# A minibinder on the helical face of prostamide/prostaglandin F synthase

The binder covered a largely hydrophobic patch of prostamide/prostaglandin F synthase from Pterygota, where aromatic and aliphatic side chains projected from a helical stretch beside a loop. All structures and binding outcomes described here were computed rather than measured.

Target sequence: MVDLTNISQNKIKNLTTGEVVPLESLWKDQTVVIVFFRRWGCMLCRVWAKEVSAIADLLKEHNVKLIGVGVEDFDSQEFVDGKFFKGELYVDIDKKTYAGLGFKRYNYFSVIASLFSGESRAAINKGRELKVSGNYKGDGLQNGGALVVKEGGKLLYSFKQDGPAQHVKNSKFLEVLGIPIPANIDEKTG

Starting binder, 66 residues: GFFGLPASQLIRILERFVEEEIDKYPDEYYDGFIDFVEYLMEDYDDLTPEERRAFERILRELRRRR

A model of the two together, with the target as the first chain:
Amino acid sequence: MVDLTNISQNKIKNLTTGEVVPLESLWKDQTVVIVFFRRWGCMLCRVWAKEVSAIADLLKEHNVKLIGVGVEDFDSQEFVDGKFFKGELYVDIDKKTYAGLGFKRYNYFSVIASLFSGESRAAINKGRELKVSGNYKGDGLQNGGALVVKEGGKLLYSFKQDGPAQHVKNSKFLEVLGIPIPANIDEKTG
Amino acid sequence: GFFGLPASQLIRILERFVEEEIDKYPDEYYDGFIDFVEYLMEDYDDLTPEERRAFERILRELRRRR
């Protein structure tokens, strides 16, 4: 079970402003959807960023903030410049939030195996269709996840990736938030 | 490189993967795996002759199985 109190004071840095804040600031005054990406150069993370961006405007209409967090600062500017994500972007500068949330970590053998799973091959084909590129730089062993946190800190939903291609469907985020689900929302990117 | 892994260690992992796991994959996945190995072989700046030959052996085995 995810415990937000153990990670709430961990420092994150806003990639646009450089401001360093505690993680809990993300949900202090607003309900938030937070995606914790793998490394910034990951094609599949870039695809997920585009997928979740399809609900960015809908989330805003319902006063829900969309946040992306990365595991490290390395290569972050390329991700920002690629315009993959319509929410605010942060990096986990204390480097302990992913472990504190219990997100999975691979060894080198298992990360190679995960790249060639059927799930990964389908997701790579989608990335090619979207003209999203990637590389093998940075901390490639760390998986991510997602949280939905109600204004004030009540955890509504948590997700831990069990592979680089596992993404939360937009309809799941909307269901958790009680927001009516538009037709074909899981097929769209923003 | 591959997430900072020295080429010699990557080669050992790839040799094990080809020996133990690759037969579990459909034939159409092999081109993707070959492209992956070729990319990494080109991306390492300082391969020894022995390391280069090992990558080439891995590629020959993958192509033979395709």

On the target, Tyr108, Phe109, Ile112, Ala113 and Phe116 formed the helical face, with Gly118 and Arg121 beyond it and Tyr136 in the neighbouring loop. The binder met this surface with its N-terminal loop, its first two helices and the loop connecting them. Each mutant was made from, and compared with, the best design up to that point, called the template.

## The N-terminal and connecting loops

F3Y/L10Y was expected to hurt badly. The binder's Phe3 had lain against target Arg39, Tyr136, Lys137 and Gly140, with backbone hydrogen bonds to Tyr108 and Tyr136, while Leu10 in the first helix only grazed target Ile112. The mutant could not be placed reliably on the target. An added hydroxyl at position 3 or a bulky ring at position 10 may have been hard to accommodate, but the two were not tested separately.

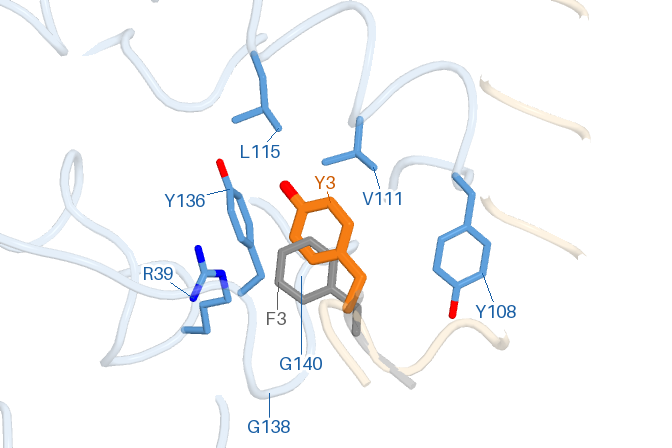
F3Y laid onto the template's pose near target Arg39, Tyr108 and Tyr136, with the old side chain gray, the new one orange and target residues blue. The close-ups each come from a single predicted structure, whose polar contacts are dashed; the description keeps to bonds found in a majority of the models.

With L5M/Y29D, the modelled interaction got weaker. Methionine at binder position 5 rested on target Tyr108 as leucine had. In the connecting loop, Tyr29 had covered target Gly118 and Arg121, whereas the shorter aspartate hardly reached the arginine, despite its complementary charge. Losing the ring's surface may have mattered in this template, though the methionine could have shared the blame.

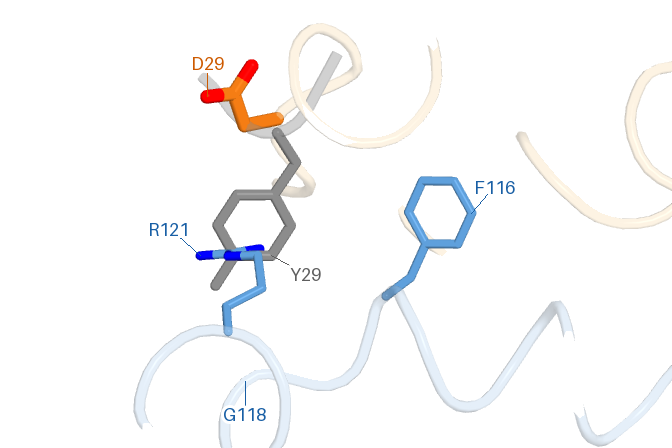
Y29D beside target Phe116, Gly118 and Arg121.

E28F was expected to help. Binder Glu28 had made no lasting contact, but phenylalanine there settled against target Phe116. The connecting loop also gained backbone hydrogen bonds, from Asp27 to target Gly118 and from Tyr29 to target Phe116, although the N-terminal loop lost some packing. A ring probably suited this nonpolar surface better than a carboxylate and helped seat the surrounding backbone. This mutant became the template.

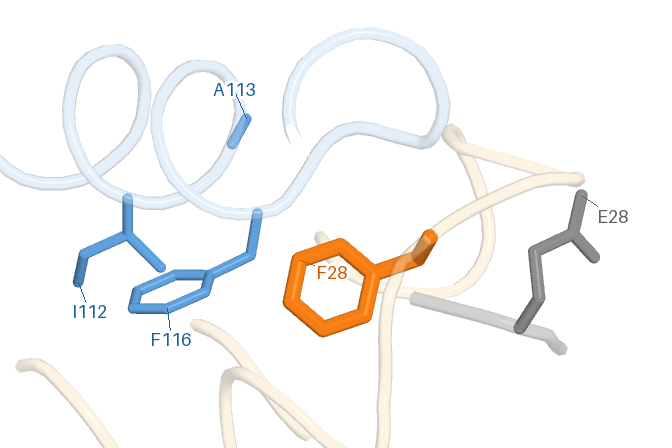
E28F near target Ile112, Ala113 and Phe116, with the old binder laid onto the new pose.

G1D/Y29D left the modelled interaction about the same, and was not kept. Binder Asp1 brushed target Tyr136 and Lys137, where glycine had brushed only the tyrosine. Asp29 retained the packing and backbone hydrogen bond with target Phe116 but gave up Arg121 and Ile124. The hydrogen bond from binder Asp27 to target Gly118 and a salt bridge from binder Asp35 to target Arg128 also went. With Phe28 now present, the ring at position 29 may have mattered less, or Asp1 may have offset its loss.

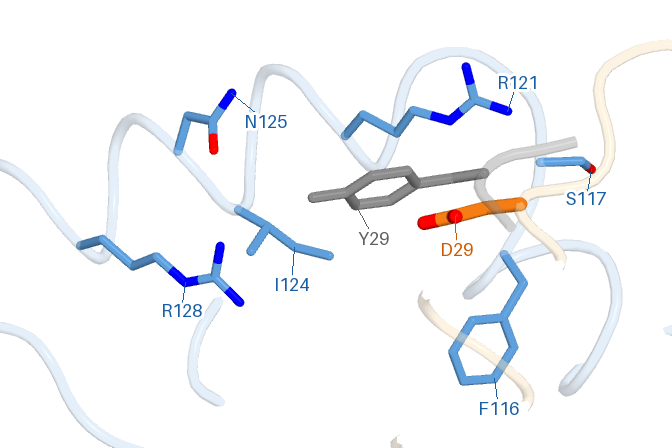
Y29D among target Phe116, Arg121, Ile124 and Arg128.

## The helices over Phe109 and Phe116

F33V was expected to make little difference. In the binder's second helix, Phe33 had touched target Ile112 and Phe116, and valine held on to Phe116 alone. A smaller hydrophobic side chain apparently sufficed, but the template kept its phenylalanine.

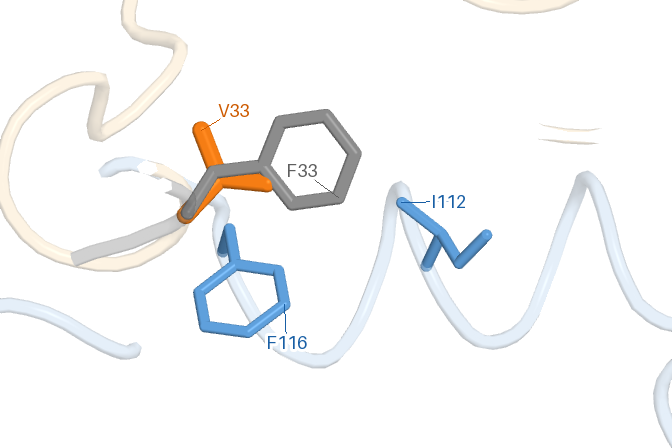
F33V facing target Ile112 and Phe116.

The modelled interaction got much weaker with F17S. From the binder's first helix, Phe17 had spanned target Phe109, Ile112 and Ala113, whereas serine only skimmed the first two. A small polar group presumably left this hydrophobic patch poorly covered, and new hydrogen bonds from binder Tyr29 to target Asn125 and Arg128 did not make up for it.

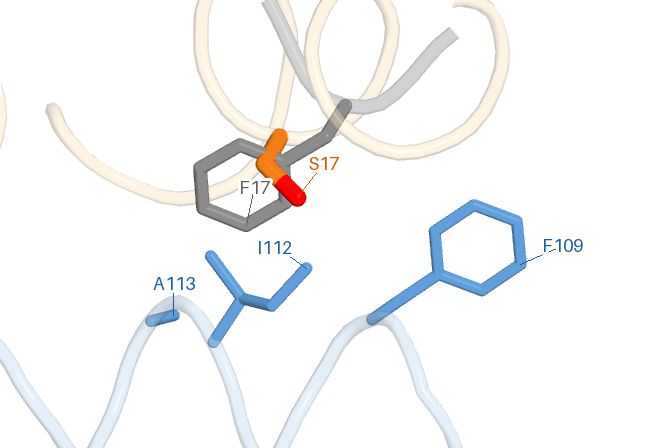
F17S over target Phe109, Ile112 and Ala113.

E21A had no appreciable effect on predicted binding and was set aside. Alanine, a turn further along the same binder helix, leaned on target Phe109 as glutamate had. That contact probably needed only the carbons nearest the backbone, with little contribution from the charge.

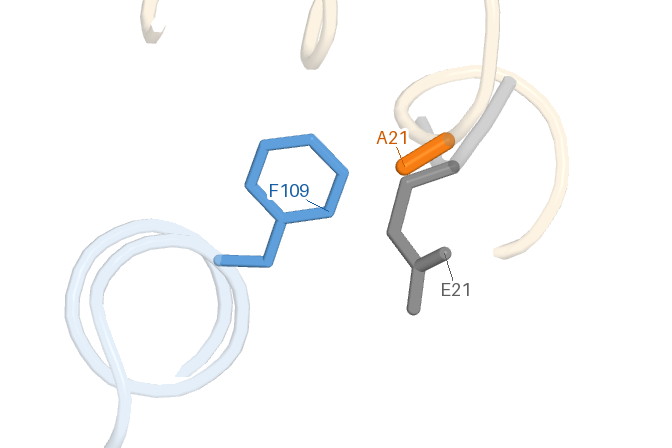
E21A next to target Phe109.

G32V/Y39W was expected to hurt severely. In the binder's second helix, Gly32 had just reached target Phe116, and Tyr39 had rested on target Tyr136. No dependable pose emerged for the mutant, leaving no new contacts to inspect. Both replacements added bulk, so crowding was plausible, but it could not be assigned to either one.

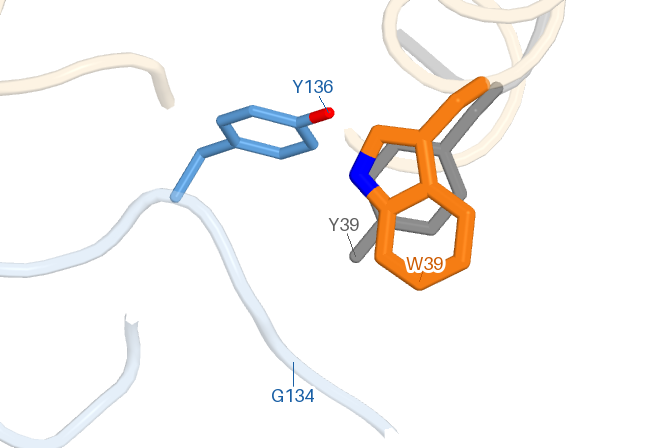
Y39W laid onto the template's pose beside target Gly134 and Tyr136.

Y25F/F33Y made the modelled interaction weaker. The binder's rings kept their partners, position 25 against target Ala113 and position 33 against Ile112 and Phe116, while binder Ile13 lost target Phe109. These contacts explained little. Removing the hydroxyl at 25 or introducing one into the nonpolar surroundings of 33 could each have carried a cost.

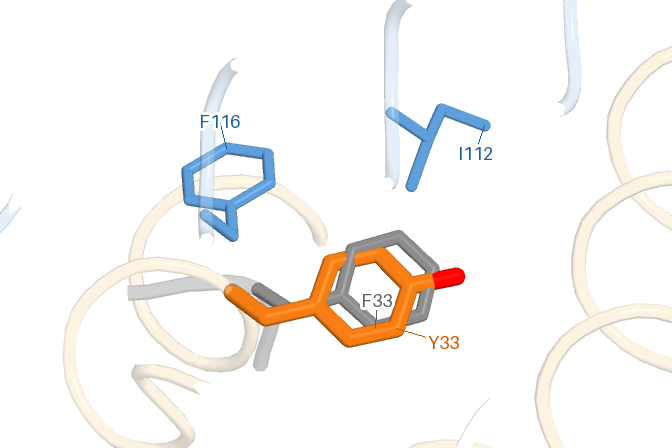
F33Y against target Ile112 and Phe116.

I13L/F17I was expected to hurt. Leucine at binder position 13 preserved the contacts with target Tyr108 and Phe109. Isoleucine at 17 still met Phe109 and Ile112 but no longer reached Ala113. Together with the serine result, this suggested that position 17 needed the breadth of a ring, although I13L may have contributed.

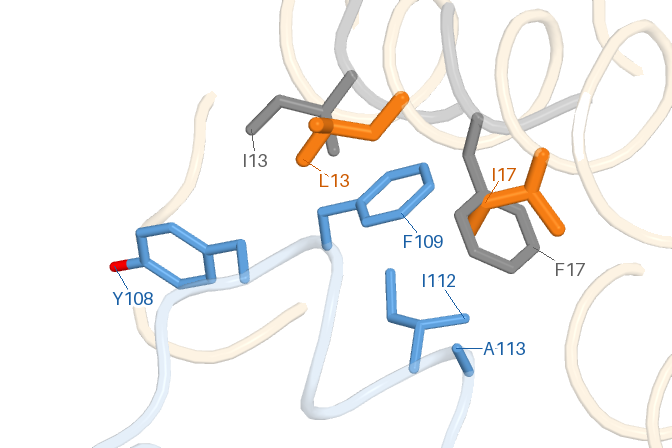
F17I and I13L along target Tyr108, Phe109, Ile112 and Ala113.

## The rim around Ala113 and Phe116

Under D27L, the modelled interaction weakened. Binder Asp27 had made a backbone hydrogen bond to target Gly118, and leucine made no persistent contact at all. Its neighbours suffered too, with Phe28 leaving target Phe116 and Tyr29 losing its hydrogen bond to that residue. Since Asp27 had bonded through its main chain, its side chain probably worked indirectly, by favoring a loop shape that leucine did not support.

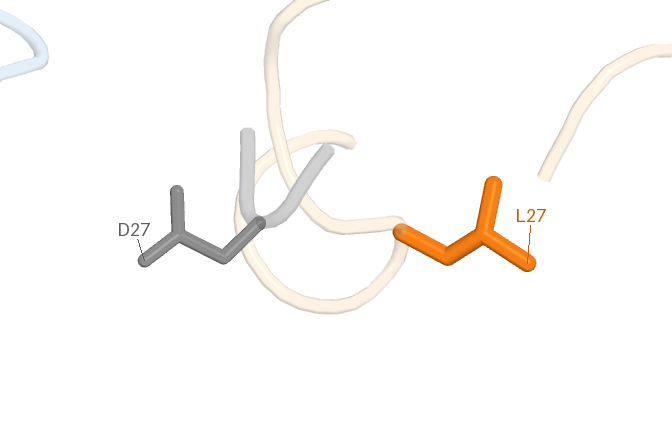
D27L with the old binder laid onto the new pose, and no target residue near enough to be drawn.

G32A was expected neither to help nor to hurt, so the template stayed as it was. The added methyl turned the binder's glancing contact with target Phe116 into proper packing. There was apparently room for a small side chain, though filling it brought no predicted gain.

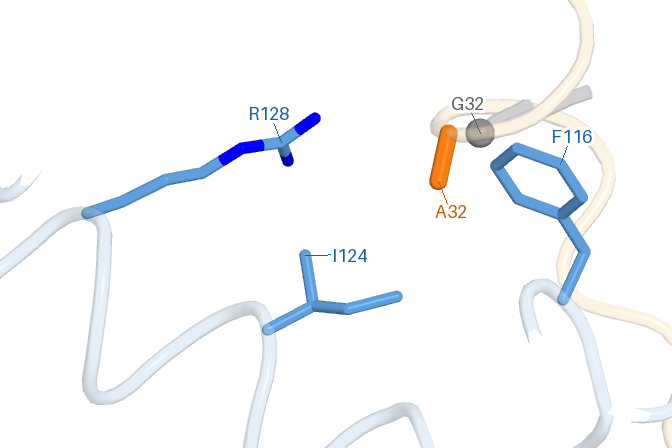
G32A near target Phe116, Ile124 and Arg128.

Y25I made the modelled interaction far weaker. Binder Tyr25 had sat on target Ala113, but isoleucine lost that contact and only grazed Phe116. Binder Phe28 moved from target Phe116 to Arg121, and the loop's backbone hydrogen bonds to Gly118 and Phe116 disappeared. The tyrosine seemed to hold the connecting loop in place in a way that a shorter, branched side chain could not.

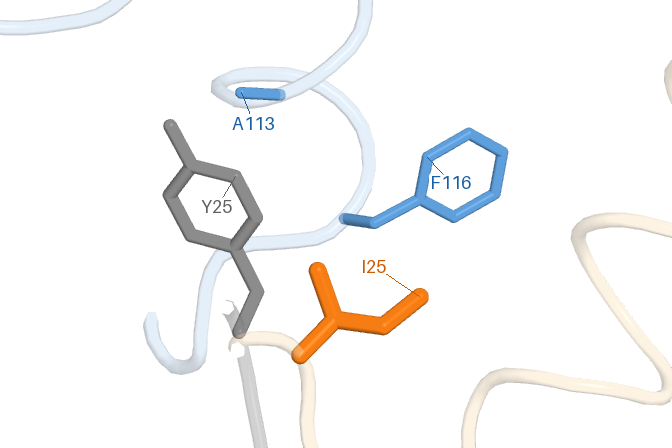
Y25I beside target Ala113 and Phe116.

G1D/F17Y was expected to help. Binder Tyr17 covered target Phe109, Ile112 and Ala113 as phenylalanine had, and Asp1 again lay lightly against target Tyr136 and Lys137. Elsewhere, binder Phe3 picked up target Leu141 and Phe28 picked up Ile112. Keeping a ring at 17 fitted the earlier results, and a negative charge near the lysine may have been useful, but neither replacement was tested alone. Both entered the template.

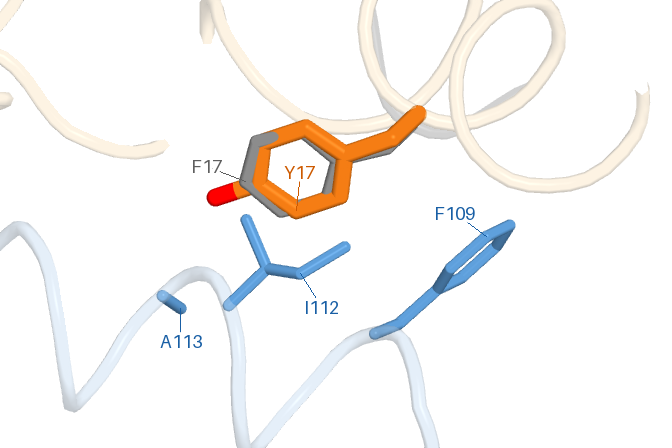
F17Y over target Phe109, Ile112 and Ala113.

Y25F by itself was expected to hurt a great deal. Without its hydroxyl, the binder's ring made only faint contact with target Ala113, and the new contacts of Phe3 with Leu141 and Phe28 with Ile112 were lost. In the starting design, Tyr25 had hydrogen-bonded to the backbone of target Ala113. That bond was not a steady feature of this template, so its role remained an inference, but every mutant lacking the tyrosine had fared worse.

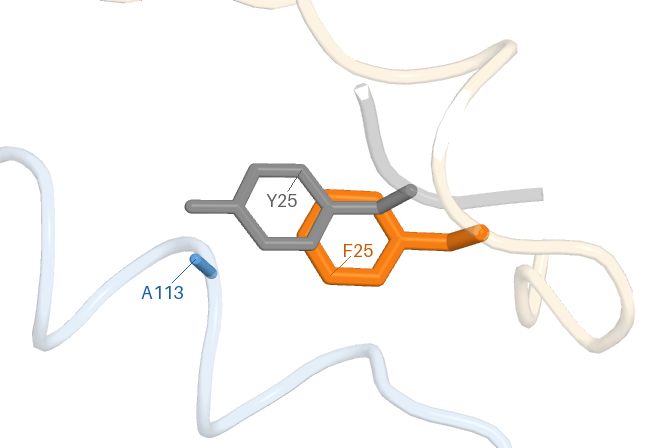
Y25F next to target Ala113.

## Around Tyr136

With F36A, the modelled interaction got stronger. Alanine in the binder's second helix still contacted target Phe116 and Tyr136, as the much larger phenylalanine had. Binder Leu40 now reached Tyr136 as well, while Phe3 let go of target Leu141. Removing the ring may have allowed the helix to fit more closely against the target, and the replacement was carried forward.

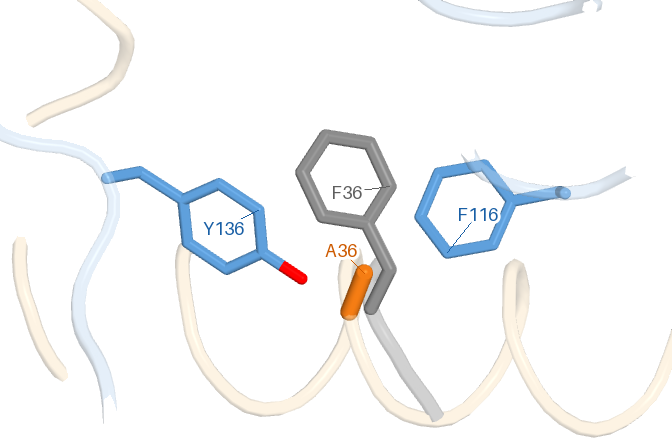
F36A between target Phe116 and Tyr136.

F2I was expected to hurt heavily. Binder Phe2 had bridged target Tyr108 and Tyr136, linking the helical face to the neighbouring loop, and with isoleucine no trustworthy pose was found. A flat ring probably fitted against these tyrosines in a way that a branched aliphatic side chain could not.

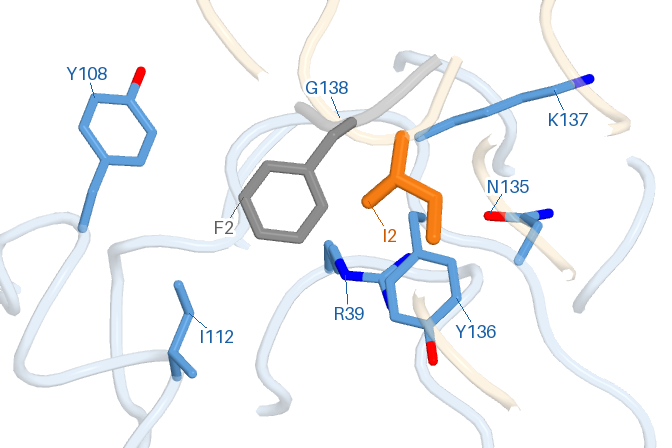
F2I laid onto the template's pose near target Tyr108, Ile112 and Tyr136.

## What the surface favored

The best design carried G1D/F17Y/E28F/F36A. Its modelled interaction was much stronger than that of the starting binder, and its interface was predicted with confidence.

Final binder: DFFGLPASQLIRILERYVEEEIDKYPDFYYDGFIDAVEYLMEDYDDLTPEERRAFERILRELRRRR

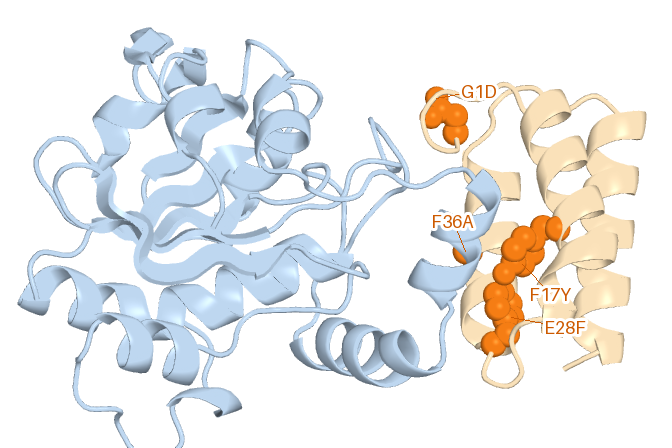
The whole final complex, with the target pale blue, the binder pale orange and the side chains that differ from the start as orange spheres.

The predictions favored aromatic side chains at several binder positions: phenylalanine at 2 against target Tyr108 and Tyr136, a ring at 17 across Phe109, Ile112 and Ala113, and phenylalanine at 28 on Ile112 and Phe116. Position 25, over target Ala113, preferred tyrosine specifically. Aspartate at 27 appeared to support the connecting loop's backbone hydrogen bonds to target Phe116 and Gly118. Binder Phe3 and Tyr39 also lay on target Tyr136, but were changed only in pairs, so their individual requirements stayed uncertain.

Extra bulk was not favored everywhere. Binder position 36, between target Phe116 and Tyr136, did better with alanine, while alanine at 21 or 32 and valine at 33 were tolerated. The predictions argued against giving up the rings at 2 and 17, removing the hydroxyl at 25 or putting leucine at 27, and against enlarging 3 and 10, or 32 and 39, together.